User: The target is a DUF35 domain-containing protein from Alphaproteobacteria.

Target sequence: MAESSAAMREFAGRIRRGGFDLQRCAECGALLWPPRDACASCWSERLLWAPVSAAGTAIAATALHAPLDAFFRAHAPWRIGSVRLDEGPVVYAHFSRDVVEGGAVRMEARIDFAGRAVLIALAPDGGRLEDDGDLADLISQGGGNNERS

Starting binder: RRLRDGDEERFKVSITTKGRFFDVEIEPSDDGTDNLKISIELDDGTVYEFDVPYEVVEQFSPDDDDDDDLSADDLEDALEFIGAILLNEALRNR

Modelled complex:
Amino acid sequence: MAESSAAMREFAGRIRRGGFDLQRCAECGALLWPPRDACASCWSERLLWAPVSAAGTAIAATALHAPLDAFFRAHAPWRIGSVRLDEGPVVYAHFSRDVVEGGAVRMEARIDFAGRAVLIALAPDGGRLEDDGDLADLISQGGGNNERS
Amino acid sequence: RRLRDGDEERFKVSITTKGRFFDVEIEPSDDGTDNLKISIELDDGTVYEFDVPYEVVEQFSPDDDDDDDLSADDLEDALEFIGAILLNEALRNR
């Protein structure tokens, strides 16, 4: 893959430290996703990381029934979709089984088994992420040490 | 970053969602940005087009420590997620 941008690496680093932070443009105030080097609205490079509310609304939900990737195929149907965060941006996320299109969600940011910085949507009054076996496997590191077999 | 505007990096990905296969094509936008144009053709011939920042594709790509190009396999993996989301949005609006 192309080298991850400095912004994407910073995003992942903040996730590893337990944060849910996005970039906010200091010039126009836009809150941005995905991580970028310049504001999508005004092209300013003055982007500042800020914690954001994890609340949002599921806009579109769907499932992959025969995904190409072996992990996701073994867990098919795999639920994914888009979320409008209360603070503005639309993000893409893995969805817990309790998330309903049009429904409220609570977001978590995690590092998945392949090192990706991913967003996960959960129902606000649903169980924890770990209570969804597919999502638990997504963020599992193969036994919790940095190896894979 | 290695996708160029124009004609040579058109990818076609078959996405399975809701029990069906749909063809999704991707190409660089021709507007001078790093955006990608994603086109989805439905089974009735309707075509939806979306502009997607390249960084969205990057988000769904595996984290490698060394490379500067997305392989075709990496693009297919990323497009599987993005295309499925976009297809569902298109179907909701039909």

All structures and binding effects here are computed, not measured in a laboratory.

The first variant changes binder Glu58 to Leu, Phe60 to Val and Glu80 to Ser. Glu58 grazes the target's N-terminus, Phe60 packs against target Tyr92, and Glu80 lies against target Leu64, Pro67 and Leu68, hydrogen-bonding to Leu68's backbone. Does it gain or lose affinity?

Model: It loses predicted affinity, and no reliable pose emerges. Shrinking two packing residues may remove needed support.

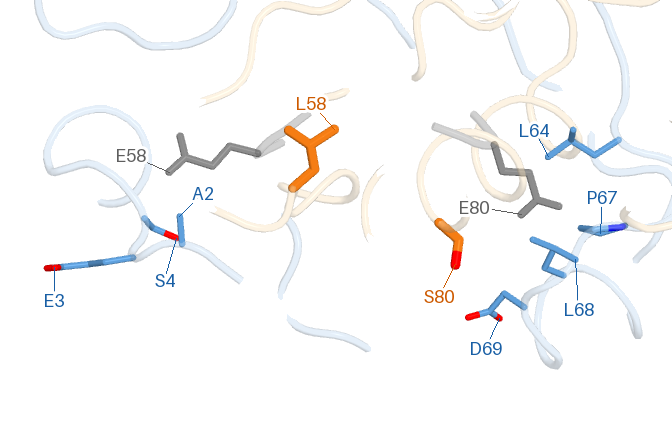
Glu80 to Ser and Glu58 to Leu on the earlier pose, near target Leu68 and Glu3 (old side chains gray, new orange, target blue). Dashes in these pictures mark polar contacts in a single prediction; a bond that most other predictions lack is treated as absent in the text.

User: Could Glu58 to Val, Glu80 to Gly and Ile85 to Ser cost the binder some grip? Ile85 rests on target Ile80, Gly81 and Tyr92.

Model: Yes, the predicted grip loosens, again without a dependable pose. Serine probably suits that nonpolar patch poorly, and glycine may destabilize the binder's second helix.

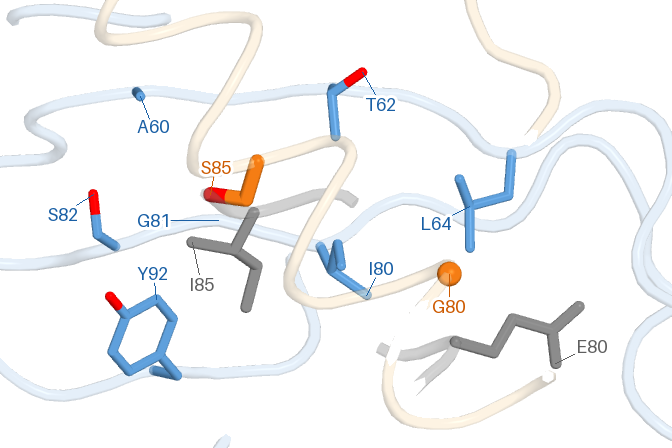
Ile85 to Ser and Glu80 to Gly, with target Leu64, Ile80 and Tyr92.

User: With Gln59 to Met and Asp77 to Ser, does the binder hold on differently? Gln59 touches target Trp33, and Asp77 sits near target Asp69.

Model: It holds on better in the model, so both enter the baseline. Met59 reaches target Met8 and Phe11 as well as Trp33, while Ser77 removes a like-charge pairing. Either could explain the gain.

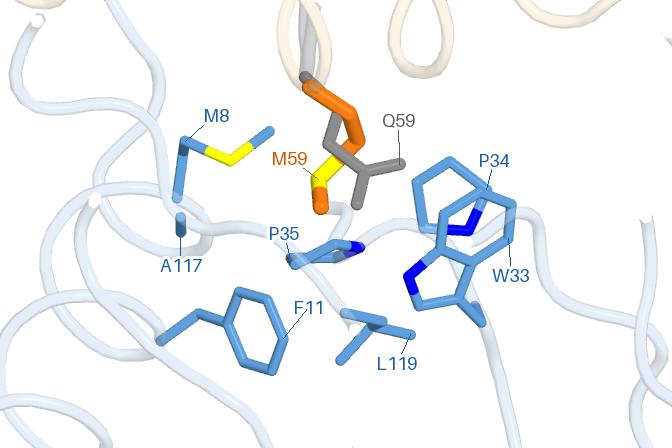
Gln59 to Met, with target Met8, Phe11 and Trp33.

User: Is binding worse or better with Thr16 to Tyr? Thr16, on the first strand, makes a backbone hydrogen bond with target His65.

Model: Better, the prediction says, and Tyr16 joins the baseline. It packs against His65, probably offering more surface than threonine can.

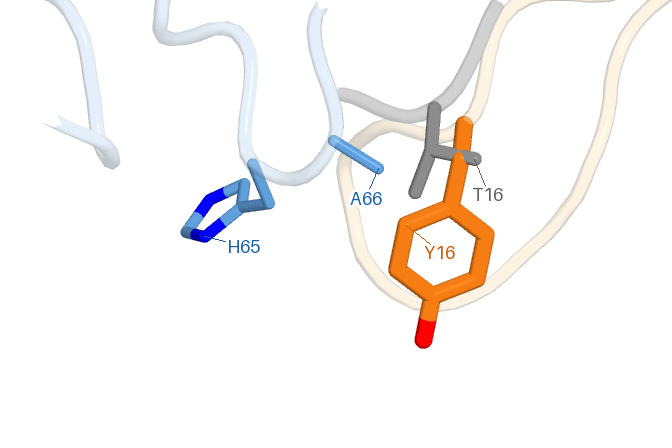
Thr16 to Tyr, beside target His65 and Ala66.

User: Do Asp63 to Leu and Ala84 to Ser improve or spoil binding? Loop residue Asp63 pairs backbones with target Ala114 and touches Gly115; Ala84 meets target Leu64.

Model: They spoil predicted binding. Leu63 shifts toward target Phe71, Phe72 and Phe113, while Ser84 only brushes Leu64. The new hydrophobic contacts apparently don't repay those lost.

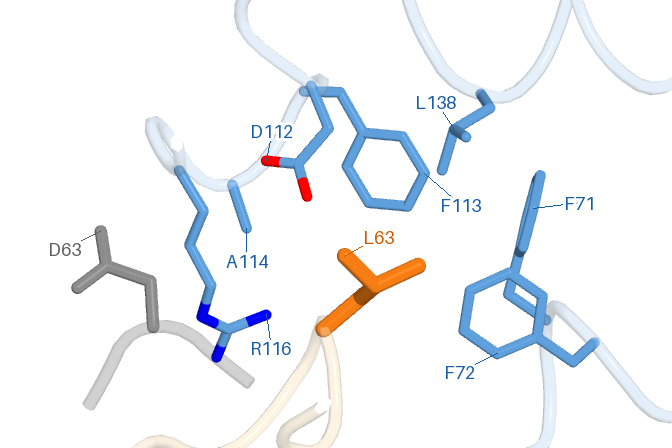
Asp63 to Leu, the old binder overlaid on the new pose, near target Phe71, Phe72 and Phe113.

User: Does affinity rise or fall with Leu3 to Tyr, Pro62 to Val and Ile85 to Leu? Leu3 has no steady contact, Pro62 skims target Ala114 and Arg116, and Ile85 occupies its nonpolar patch.

Model: Predicted affinity falls. Tyr3 meets target Met1 and Leu85 keeps the same partners, but binder Phe60 loses a backbone bond to target Arg116, and Asp63 loses its contacts. Proline may have been shaping that loop.

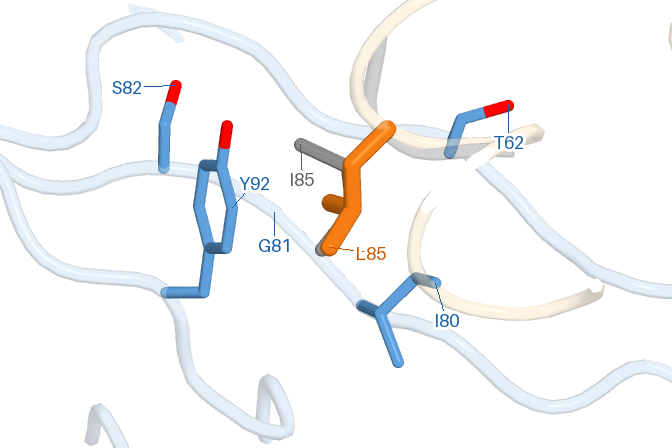
Ile85 to Leu, against target Ile80, Gly81 and Tyr92.

User: Could Thr17 to Val and Leu36 to Phe loosen the grip? Thr17 hydrogen-bonds to target Ala63's backbone; Leu36 has no regular partner.

Model: Yes, the modelled grip loosens sharply. Val17 cannot make that bond, and binder Phe60 loses its own. Phe36 stays off the target but might disturb the fold, so the cause is unresolved.

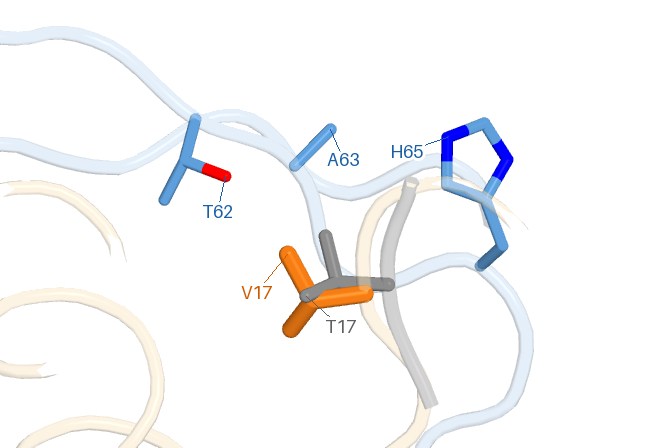
Thr17 to Val, near target Thr62 and Ala63.

User: Do Pro53 to Thr, Glu55 to Trp and Arg92 to Asp alter the hold? Pro53 touches target Pro34 and Arg36, Glu55 touches Pro34, and Arg92 contacts target Ala60 and salt-bridges Glu101.

Model: Yes, the predicted hold is far weaker. Trp55 covers Pro34 and Arg36, but Thr53 hardly reaches them. Asp92 faces Glu101 with a like charge, plausibly repelling it.

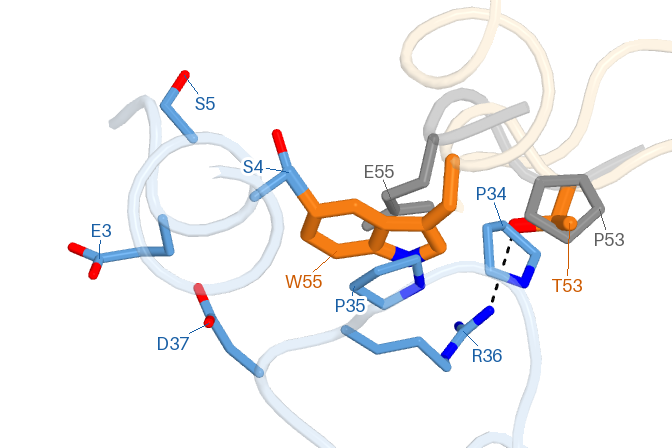
Glu55 to Trp and Pro53 to Thr, by target Pro34 and Arg36.

User: Is binding better or worse with Asp68 to Gly? This loop residue grazes target Glu3.

Model: Most likely neither, by prediction, so the baseline stands. Gly68 has no steady contact, and the old one seems dispensable.

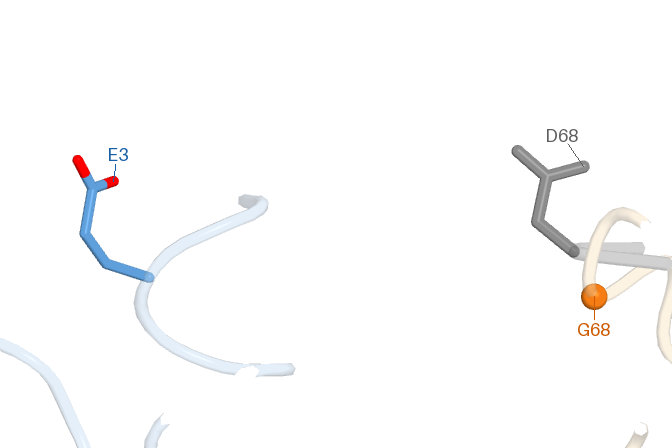
Asp68 to Gly, near target Glu3.

User: Do Thr17 to Ile and Pro53 to Ile help or harm, given Thr17's bond to target Ala63 and Pro53's packing on target Pro34 and Arg36?

Model: They seem to do neither in the model, and aren't kept. Ile53 retains Pro34, and Ile17 loses the hydrogen bond, suggesting that bond's loss alone doesn't explain the earlier steep drop.

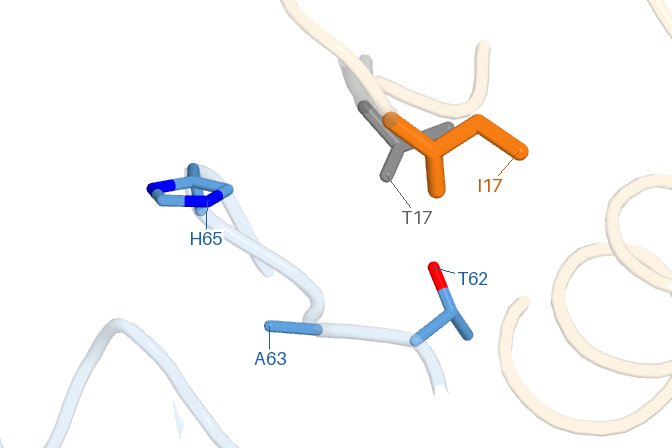
Thr17 to Ile, near target Thr62 and Ala63.

User: Do Met59 to Gln and Pro62 to Leu gain or lose affinity? Met59 packs on target Met8 and Trp33; Pro62 lightly touches target Ala114 and Arg116.

Model: They lose much predicted affinity. Gln59 moves to target Tyr92's backbone and Val118, Leu62 meets target Phe113, and binder Asp63 loses its contacts. Both the hydrophobic anchor and the loop appear displaced.

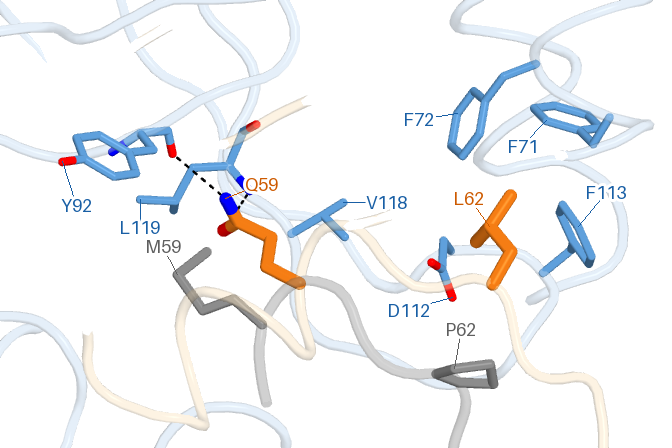
Met59 to Gln and Pro62 to Leu, with target Tyr92, Phe113 and Val118.

User: Could Lys18 to Asp, Glu80 to Gln and Asn88 to Ala cost some grip? Lys18 brushes target Thr62 and His65, Glu80 binds the target's Leu68 loop, and Asn88 touches target Thr62 and bonds to Ala61's backbone.

Model: No, the predicted grip tightens, and all three enter the baseline. Asp18 has no steady contact, and Ala88 keeps only Thr62. Gln80 adds a bond to target Ala66's backbone, a possible contributor, since its amide can donate hydrogen bonds where glutamate cannot.

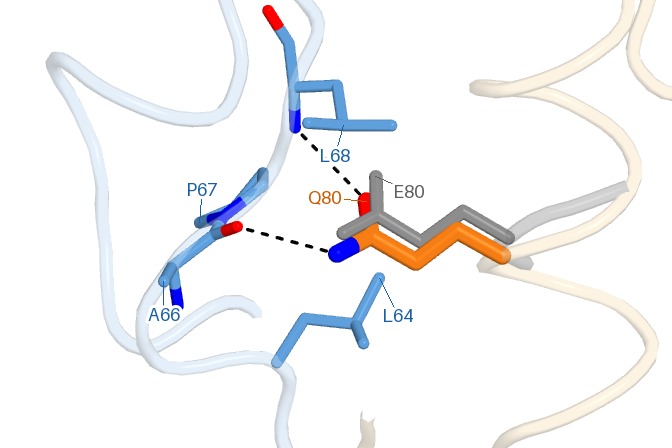
Glu80 to Gln, with target Ala66, Pro67 and Leu68.

User: Do Thr17 to Gln and Ile85 to Leu change the hold? Thr17 now just grazes target Thr62; Ile85 contacts target Ile80, Gly81, Ser82 and Tyr92.

Model: Not really; the predicted hold and the baseline stay as before. Gln17 bonds to Thr62, while binder Glu89 loses its bond to Ser82. Leu85 keeps most of its packing, so leucine seems tolerated.

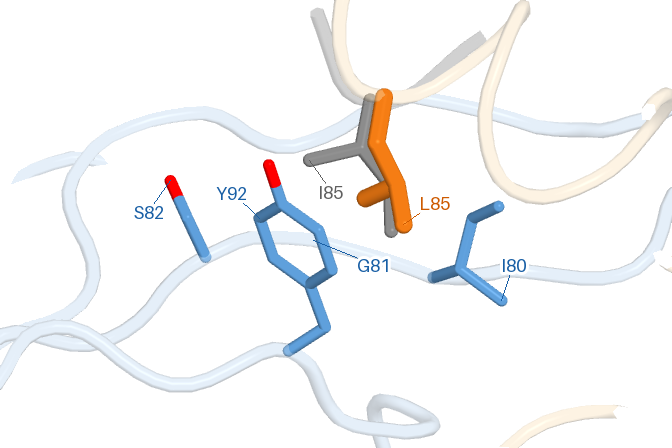
Ile85 to Leu, with target Ile80, Ser82 and Tyr92.

User: Is binding worse or better with Ile15 to Val and Asp67 to Gly? Ile15 skims target Leu64; Asp67 has no lasting contact.

Model: Better, as modelled, and both join the baseline. Their own contacts are unchanged and don't explain it. Elsewhere, binder Thr17 settles on target Ala63, Asp18 bonds to His65 and Glu89 packs on Ser82, suggesting an indirect effect.

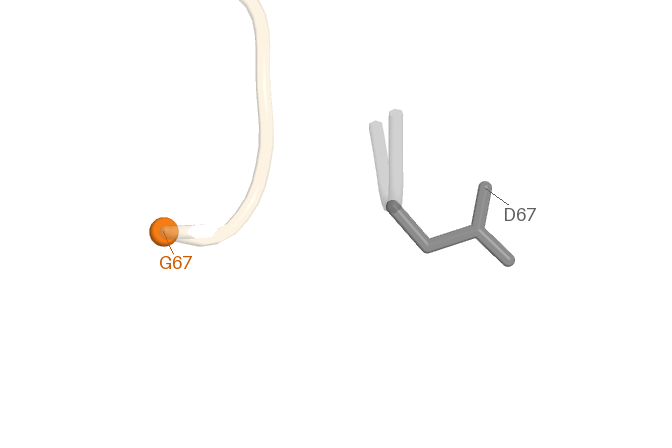
Asp67 to Gly, the old binder overlaid on the new pose, with no target residue close enough to draw.

User: Do Thr17 to Val, Tyr54 to Phe and Pro62 to Ile improve or spoil binding? Thr17 rests on target Ala63, Tyr54 has no steady partner, and Pro62 grazes target Ala114 and Arg116.

Model: They spoil predicted binding. Val17 makes only glancing contacts, and binder Asp18 loses target His65. Asp63 loses its contacts, as in every variant replacing Pro62, though none tests that position alone.

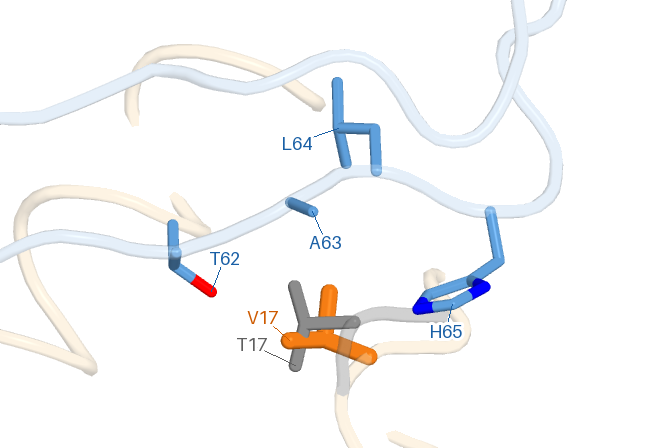
Thr17 to Val, with target Thr62, Ala63 and His65.

User: Do Glu76 to Lys and Arg92 to Pro raise or lower affinity? Glu76 brushes target Leu68; Arg92 engages target Ile59, Ala60 and Glu101.

Model: Neither; computed affinity is about the same, and the baseline stays. Pro92 gives up all those contacts, so the salt bridge appears optional.

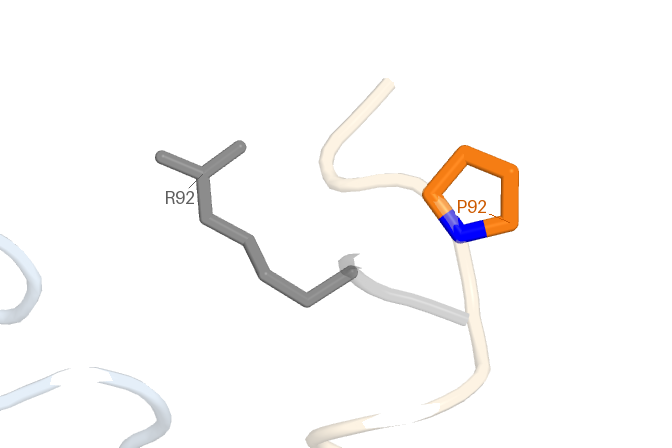
Arg92 to Pro, the old binder overlaid on the new pose, with no target residue close enough to draw.

User: Could Asp63 to Pro and Ala88 to Arg weaken the grip? Asp63 holds target Ala114 and Gly115; Ala88 touches target Thr62.

Model: Yes, the predicted grip loosens. Arg88 salt-bridges target Glu101, but Pro63 trades the Ala114 bond for packing on target Arg116, and binder Tyr16 and Asp18 lose their bonds to target His65. Those losses probably outweigh the bridge.

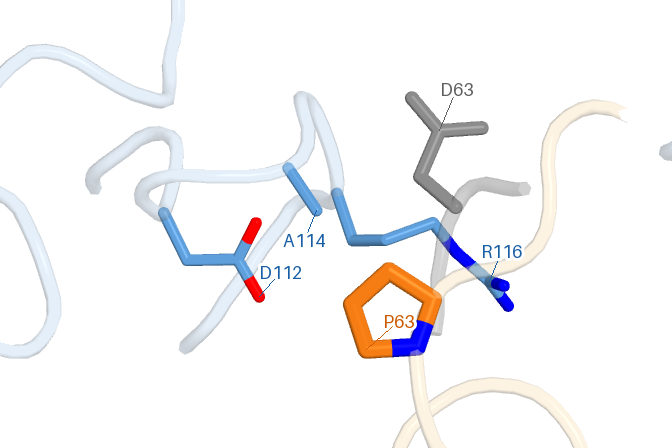
Asp63 to Pro, the old binder overlaid on the new pose, near target Ala114 and Arg116.

User: Which design is best overall, and what does this target want?

Model: The baseline carrying Val15, Tyr16, Asp18, Met59, Gly67, Ser77, Gln80 and Ala88, predicted to bind far better than the start: RRLRDGDEERFKVSVYTDGRFFDVEIEPSDDGTDNLKISIELDDGTVYEFDVPYEVVEMFSPDDDDGDDLSADDLESALQFIGAILLAEALRNR

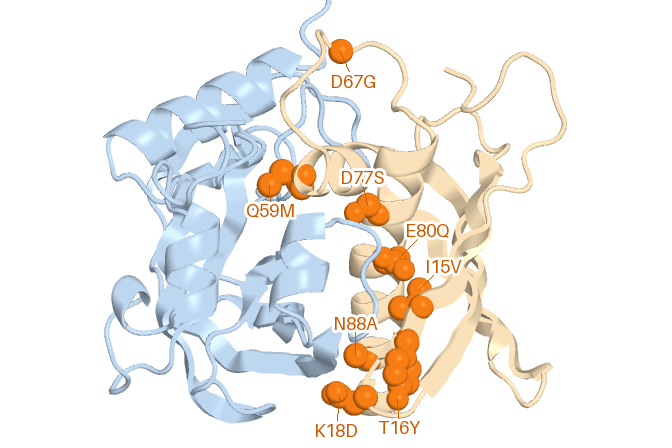
The final complex, target pale blue and binder pale orange, with changed side chains as orange spheres.

The predictions favor a hydrophobic center: binder Met59 against target Met8, Phe11 and Trp33, Val56 and Phe60 against target Tyr92, Phe81 among target Leu64, Phe72, Ile80 and His94, and isoleucine or leucine at 85. Around it, they favor aromatic Tyr16 on target His65, a long amide at 80 for the target's Leu68 loop, a small residue at 88, and Pro62 with Asp63 beside target Ala114.

They lean against shrinking binder positions 60, 80 and 85, reshaping the loop at 62 and 63, and placing acids near target Asp69 or Glu101. Only Tyr16's benefit is isolated; the other preferences are inferred from contacts and combined mutations.